# Shaping a nanobody against a nuclear transport factor 2 family protein

The target is a nuclear transport factor 2 family protein from Alphaproteobacteria, or possibly one domain of it. Its site spans helix, strand and loop residues, mixing hydrophobic side chains with charged ones.

Target sequence: MTAFAEIETLMQAYIENLHDGDISKTDQMFLPECDLCCANDDGSYIHMTLEKYKEVIGGRESPKSKGYPVYGHTISIDQSGPNTAFVKIDCAVQPRYFIDYLSLVRTGEGWKIAAKVYYVQRTED

Starting nanobody (VHH): QLQLVESGGGLVQAGGSMRLSCAASRNISNYITGWHRQAPGKQRELVAKIFDKYATYADSVKGRFTISRDNTKNTVYLQMNSLKVEDTAVYYCAAERVLYADEYWGQGTQVTVSS

Modelled complex:
């Protein structure tokens, strides 16, 4: 499997897990040192460790349990060398829709998410 | 679900101070919490928000207002100093769950600053 094919496989699993909200799959896809952040249009700033992110997703019903469809696709993959990539994704934790910027590294355990910066596009209902 | 109850509003002279409190019915550590205000005839506007150790303020209140949160009491505070007549408004406590669209509002508390 090519590096792009491996990354696309990870990104599909990522998109599906935004839908599922499965913490064990989150642990498999993310480096434990991963940080997540967002600067909203109103200037508010959110920073989460991976552990805080897992608390947030574990404390609410998943989009799957609410009957939403799986939503998302990879917009772009930018790879430098064999072990470093940057990915832009259109995705959702419905009713919220996001643009996610993911920094990826390839380890002995495969490709992992090392950092996430996200943008809240819209909320639909 | 999450209930928010404001207290501490009232009448104060310009140049005075006032502290608003917002008691939450459950743990708010996964919420962005804050204060909005609405003056008569105006749109509701953000005053301050806090998540974890990061606070954000409207330009009109920077340096005069301080938002804080007490994790042991599930309470959000707004310390308002150097109050001006234009700070007169109904102040609403709000909480929004991080990543999710769950949003909760208090009933509001009137702050009136007299000259």
């Amino acid at each position: 499997m090519t590096a792009f094919a491996e990354i696309e496989t990870l990104m599909q699993a990522y998109i599906e897990n935004l839908h599922d909200g499965d913490i064990s799959k989150t642990d498999q896809m993310f480096l434990p040192e991963c940080d997540l952040c967002c600067a909203n249009d109103d200037g508010s700033y959110i920073h989460m460790t991976l552990e805080k992110y897992k608390e947030v997703i574990g404390g609410r019903e998943s989009p799957k349990s609410k009957g939403y469809p799986v939503y998302g696709h990879t917009i772009s993959i930018d790879q430098s060398g064999p072990n470093t990539a940057f990915v832009k994704i259109d995705c959702a934790v419905q009713p919220r829709y996001f643009i996610d910027y993911l920094s990826l590294v390839r380890t002995g355990e495969g490709w992992k998410i090392a950092a996430k910066v996200y943008y809240v596009q819209r909320t639909e209902d | 679900q999450l209930q928010l109850v404001e207290s501490g509003g009232g009448l104060v002279q310009a140049g005075g101070s006032m502290r608003l409190s917002c008691a939450a019915s459950r743990n708010i550590s996964n919420y962005i919490t804050g204060w909005h205000r609405q003056a008569p005839g105006k749109q509701r506007e953000l005053v301050a928000k806090i998540f974890d150790k990061y606070a954000t303020y409207a330009d009109s209140v920077k340096g005069r207002f301080t938002i804080s949160r007490d994790n042991t009491k599930n309470t959000v505070y707004l310390q308002m100093n150097s109050l001006k007549v234009e700070d007169t408004a109904v102040y609403y406590c709000a909480a929004e769950r991080v990543l999710y669209a769950d949003e909760y509002w208090g009933q509001g508390t009137q702050v009136t600053v007299s000259s």

All structures and binding outcomes here are computed, and none was measured in an experiment. Numbering is sequential along each chain and follows no antibody scheme.

At the start, the binder's CDR1 loop meets target K52 and V56, CDR2 lies along target D42 to M48, and CDR3 reaches target Y53, V56, V93, F98 and Y118. Salt bridges link binder K49 to target D42 and binder E96 to target R96. Each round mutates the reference, meaning the best design so far, beginning with this nanobody.

## Round 1

Problem: What does Y54G+E96R do to the starting design?

Solution: It brings a large predicted loss, so the reference stays. Binder Y54 rested against target Y45 and H47, and binder E96 paired with target R96. The variant cannot be placed reliably. Removing a ring and setting two positive charges face to face could each be responsible.

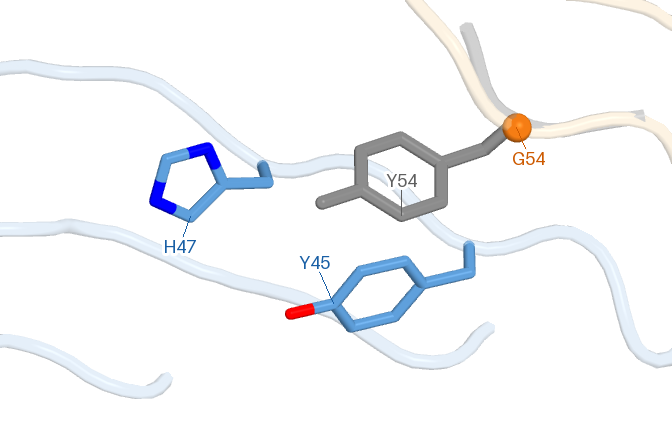
Y54G overlaid on the earlier pose near target Y45 and H47, with the old side chain gray, the new residue orange and the target blue. Here and below, any dashes link polar atoms that lie close in one sampled model; only those that persist from model to model count as bonds in the text.

## Round 2

Problem: How does F51Y+L99Y compare with the reference?

Solution: Predicted binding is about the same, and neither mutation is kept. Binder Y51 holds target I46 but leaves M48 and K52. Binder Y99 trades target M48 and V56 for V93 and a hydrogen bond to K116. These gains and losses may cancel.

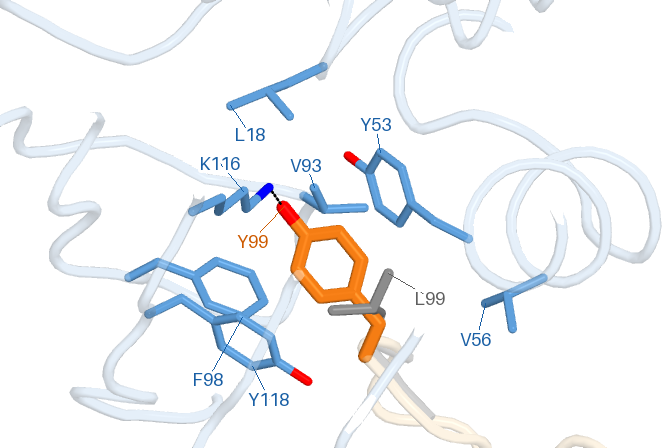
L99Y among target Y53, V56, V93, F98, K116 and Y118.

## Round 3

Problem: What follows from K49N+F51V in CDR2?

Solution: The variant is expected to be a far weaker binder and is dropped. No dependable pose emerges. Neutral asparagine cannot replace the salt bridge from binder K49 to target D42, and valine is probably too short to cover target I46, M48 and K52 as binder F51 did.

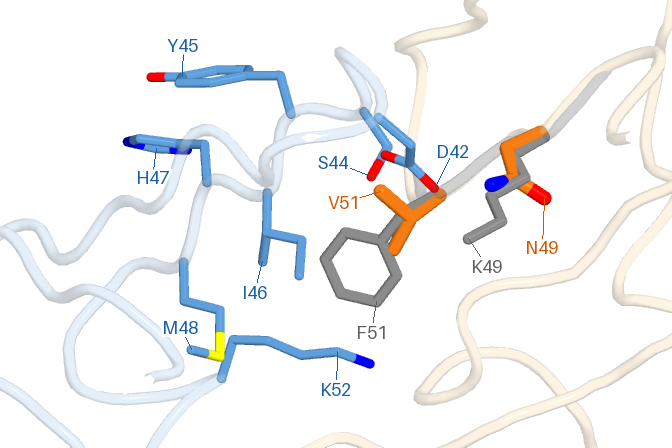
K49N+F51V overlaid on the earlier pose beside target D42, I46, M48 and K52.

## Round 4

Problem: How does the shift in charge from N30D+R97L play out?

Solution: It gives a predicted gain and becomes the reference. Binder D30 turns a hydrogen bond with target K52 into a salt bridge, though it sits near the like charge of target E55. Binder L97 still lies against target R60, perhaps more comfortably without a positive charge. Binder L46 and K49 also pick up target D42 and S44, respectively. Either mutation could account for the gain.

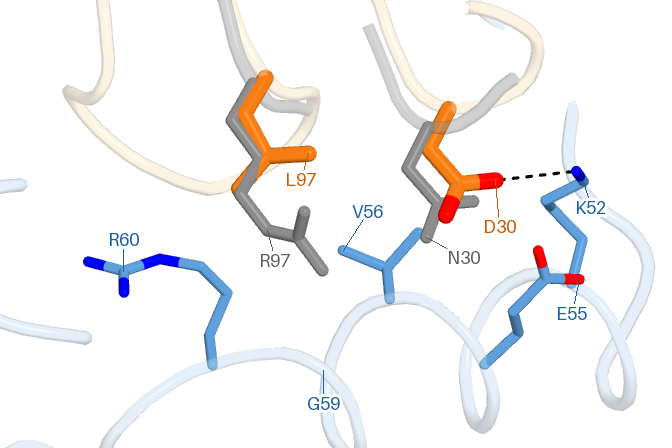
N30D+R97L with target K52, E55, V56 and R60.

## Round 5

Problem: What is the effect of I32F+F51P?

Solution: The predicted loss is large, and the reference stands. Binder I32 only grazed target S44, while binder F51 covered target I46 and M48. The variant has no trustworthy pose. Proline removes the aromatic ring and may distort CDR2, and phenylalanine may crowd position 32.

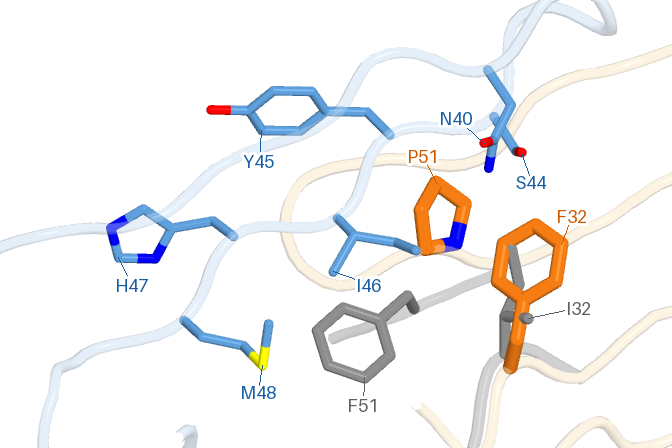
I32F+F51P overlaid on the earlier pose near target S44, I46 and M48.

## Round 6

Problem: How does D52E+V98A fare?

Solution: It is expected to bind far more weakly and is discarded. Binder D52 had no lasting target contact, whereas binder V98 touched target I46 and V56. Alanine offers less hydrophobic surface, but the variant's placement is uncertain, and the old contacts do not explain so large a loss.

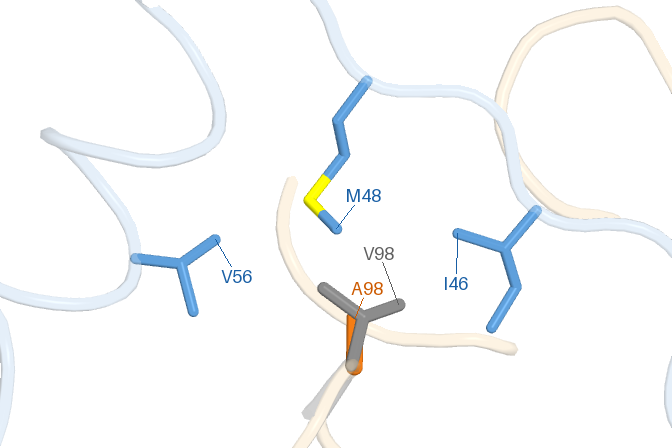
V98A beside target I46, M48 and V56.

## Round 7

Problem: Where does D30N+V98L leave the design?

Solution: Predicted binding hardly moves, so the reference is retained. Binder N30 returns to a hydrogen bond with target K52, giving up both the salt bridge and the like-charge pairing with target E55. Binder L98 adds target M48 to I46 and V56, with no clear net benefit for the pair.

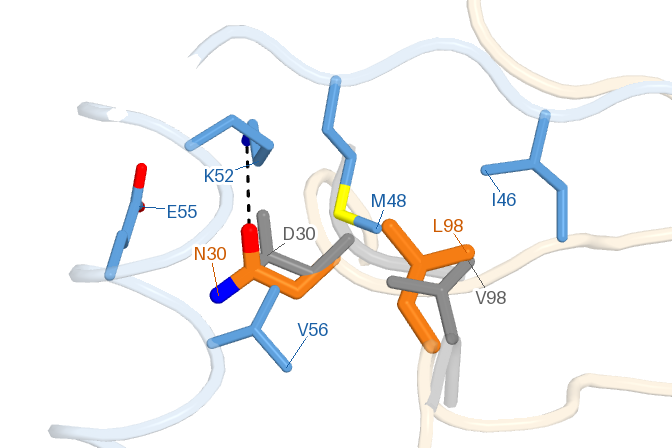
D30N+V98L with target I46, M48, K52, E55 and V56.

## Round 8

Problem: What happens when L99F+Y100W enlarges two CDR3 side chains?

Solution: The result is a predicted loss, and both are left behind. Binder F99 adds target F98, while binder W100 adds target I57 and a hydrogen bond to the backbone of E61. However, binder D30, L46 and V98 lose contact with target E55, D42 and V56, respectively. The extra bulk may disturb the wider fit.

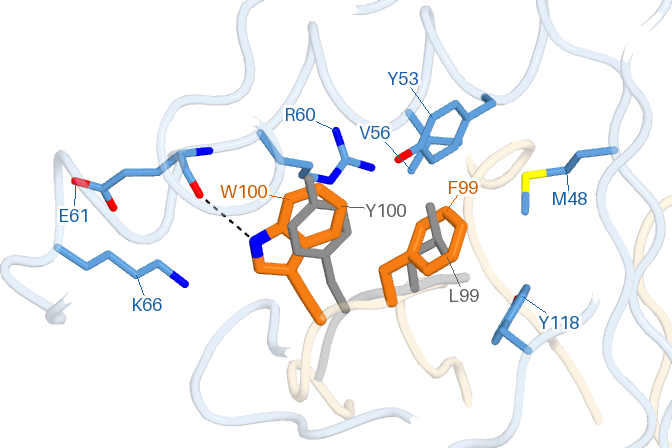
L99F+Y100W among target M48, Y53, V56, R60, E61 and Y118.

## Round 9

Problem: What comes of replacing two tyrosines through Y54E+Y100F?

Solution: The variant is expected to bind about as well as the reference, which stays. Binder E54 still meets target Y45. Binder F100 keeps the ring's contacts and the backbone hydrogen bond to target R96, and adds target I57, suggesting that the hydroxyl is dispensable. Binder T56 loses its hydrogen bond to target G43 at little apparent net cost.

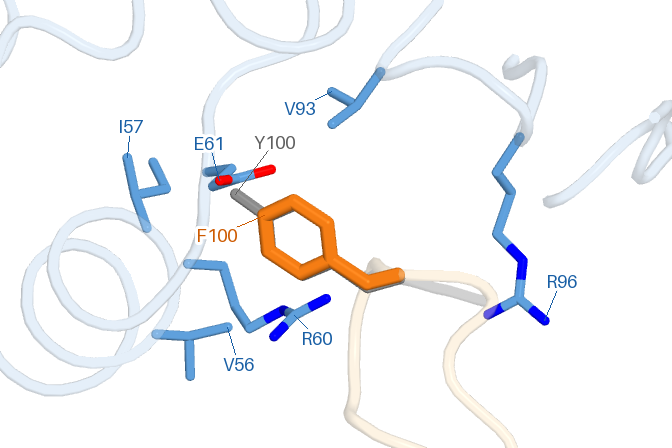
Y100F with target V56, I57, R60, V93 and R96.

## Round 10

Problem: How does D30N+F51W measure up?

Solution: It is expected to be a stronger binder and becomes the reference. Binder W51 keeps target I46, exchanges M48 for K52, and hydrogen-bonds to the backbone of H47. Tryptophan has a ring NH to donate, which phenylalanine lacks. Binder N30 again swaps the salt bridge with target K52 for a hydrogen bond. Since D30N accompanied no gain in round 7, W51 is the likelier contributor, though it is not tested alone.

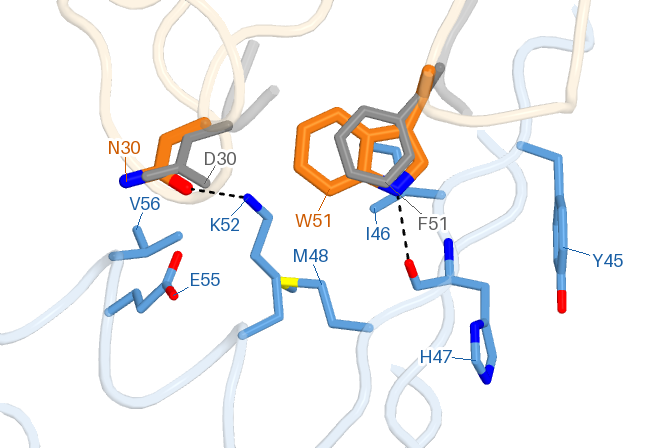
D30N+F51W near target I46, H47, M48, K52 and E55.

## Round 11

Problem: What does V98A+Y100F do in this setting?

Solution: There is little predicted change, and the pair is not adopted. Binder A98 only brushes target I46 and V56, where valine sat against both and M48. Binder F100 again adds target I57, which may compensate. Alanine at 98 can therefore be tolerated, so the loss in round 6 seems to depend on context.

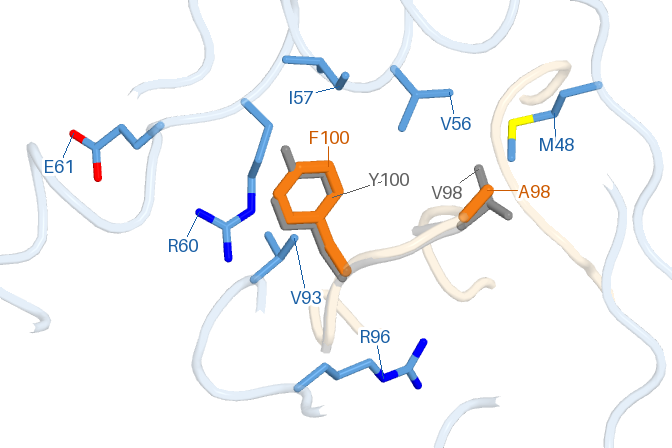
V98A+Y100F with target M48, V56, I57, R60 and V93.

## Round 12

Problem: What is the outcome of W51T+Y54R?

Solution: A large predicted loss leaves the reference in place. The variant finds no convincing pose. Threonine probably cannot reproduce binder W51's packing on target I46 and K52 or reach the H47 backbone. Arginine also removes the ring that binder Y54 laid against target Y45 and H47.

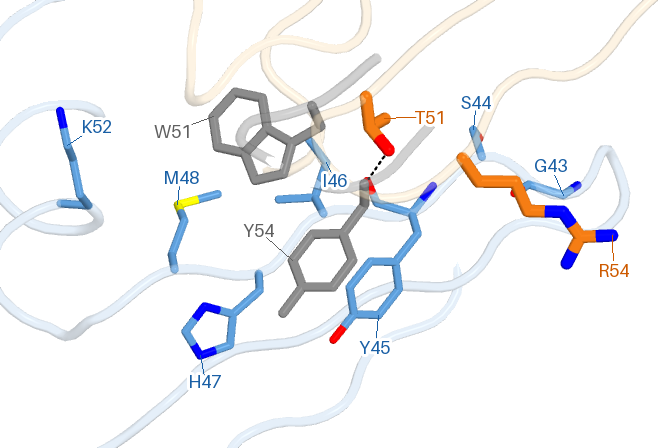
W51T+Y54R beside target Y45, I46, H47 and K52.

## Round 13

Problem: How does the design respond to W51S+L97V?

Solution: The variant is expected to be a much weaker binder and is set aside. Its position on the target is unresolved. Valine shortens the side chain that met target R60, and serine removes the ring that covered target I46. Every nonaromatic residue tried at binder position 51 has accompanied a large predicted loss, though always with a second mutation.

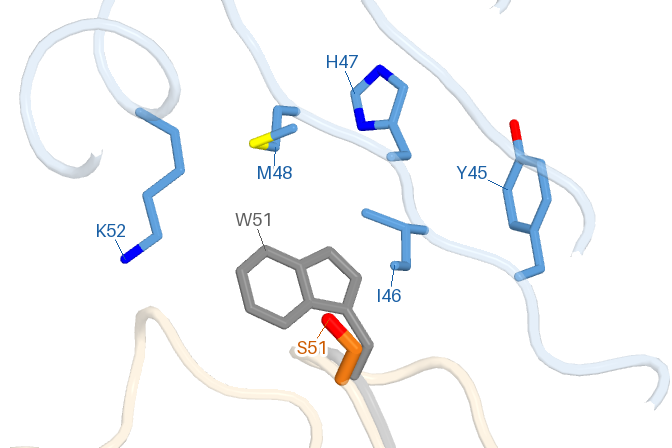
W51S overlaid on the earlier pose near target I46, H47 and K52.

## Round 14

Problem: What does S29G+Y100R yield?

Solution: Predicted binding weakens, so the reference holds. Binder G29 keeps its backbone hydrogen bond to target K52 but loses the side-chain one. Binder R100 gains hydrogen bonds to the backbones of target I57 and E61, yet both it and binder V98 lose target V56. Reduced hydrophobic cover and a positive charge beside target R60 may outweigh the new bonds.

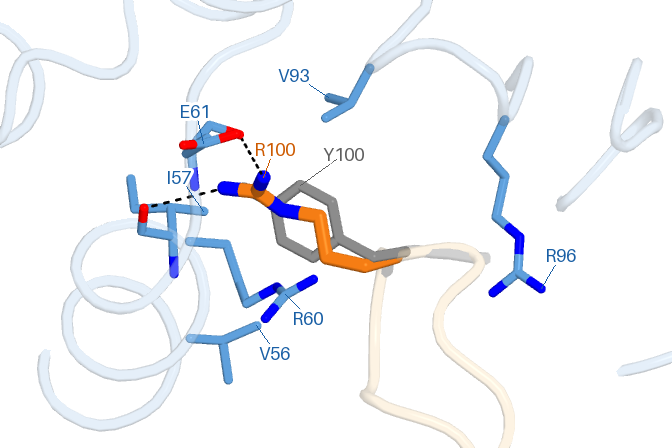
Y100R among target V56, I57, R60, E61 and V93.

## Round 15

Problem: How does D52E+L97Y affect binding?

Solution: It produces a large predicted gain and becomes the reference. Where binder L97 touched only target R60, Y97 lies across target V56, G59 and R60 and hydrogen-bonds to the V56 backbone. Binder E52 merely skims target H47 and K52. Elsewhere, binder Y31 gains a hydrogen bond to target R60, and binder N30 and L99 pick up target E55 and F98, respectively. The contacts point toward tyrosine, whose flat ring and hydroxyl suit this stretch of helix, but its effect is not separated from that of E52.

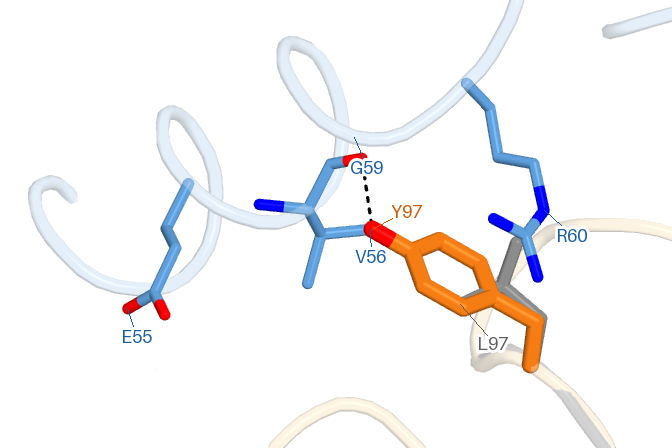
L97Y with target E55, V56, G59 and R60.

## Round 16

Problem: What results from Y54M+L99F?

Solution: The variant is expected to be a weaker binder and is not kept. Binder M54 holds target Y45 but loses H47, and binder F99 gives up target M48 and V56 for V93. Binder T56 also loses its hydrogen bond to target G43. New contacts from binder Y100 and A101 apparently do not make up the difference.

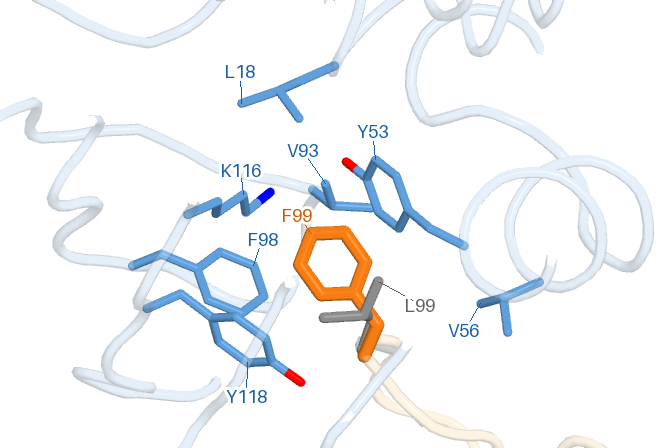
L99F among target Y53, V56, V93, F98 and Y118.

## The resulting design

The best design comes from round 15. It differs from the start by F51W+D52E+R97Y and is expected to be a far stronger binder, with a confidently modelled interface.

Final sequence: QLQLVESGGGLVQAGGSMRLSCAASRNISNYITGWHRQAPGKQRELVAKIWEKYATYADSVKGRFTISRDNTKNTVYLQMNSLKVEDTAVYYCAAEYVLYADEYWGQGTQVTVSS

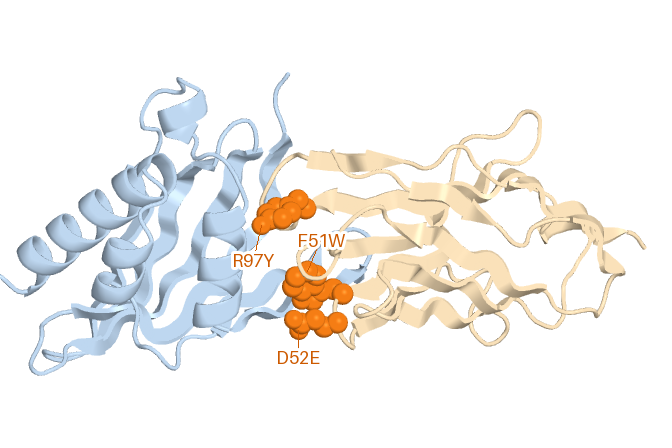
The whole final complex, with the target pale blue, the binder pale orange and the side chains of F51W+D52E+R97Y as orange spheres.

## What this target wants from a binder

The predictions favor aromatic side chains that both pack against the target and hydrogen-bond to its backbone: tryptophan at binder position 51, against target I46 and H47, and tyrosine at binder position 97, against target V56 to R60. Because mutations came in pairs, these preferences are inferences.

In CDR3, they favor leucine at 99 for the hydrophobic patch around target M48, Y53 and Y118, and tyrosine or phenylalanine at 100. Around this core, the best design keeps binder Y54 on target Y45 and H47, and pairs binder K49, E96 and D102 with the opposite charges of target D42, R96 and R60. Binder positions 30 and 98 appear more flexible, depending on the other residues present.

The predictions argue against small or nonaromatic residues at binder position 51. Pairs that remove the salt bridges at 49 or 96, put phenylalanine at 99, or put tryptophan or arginine at 100 also bring predicted losses. Added contacts seem to help most when the packing around them is preserved.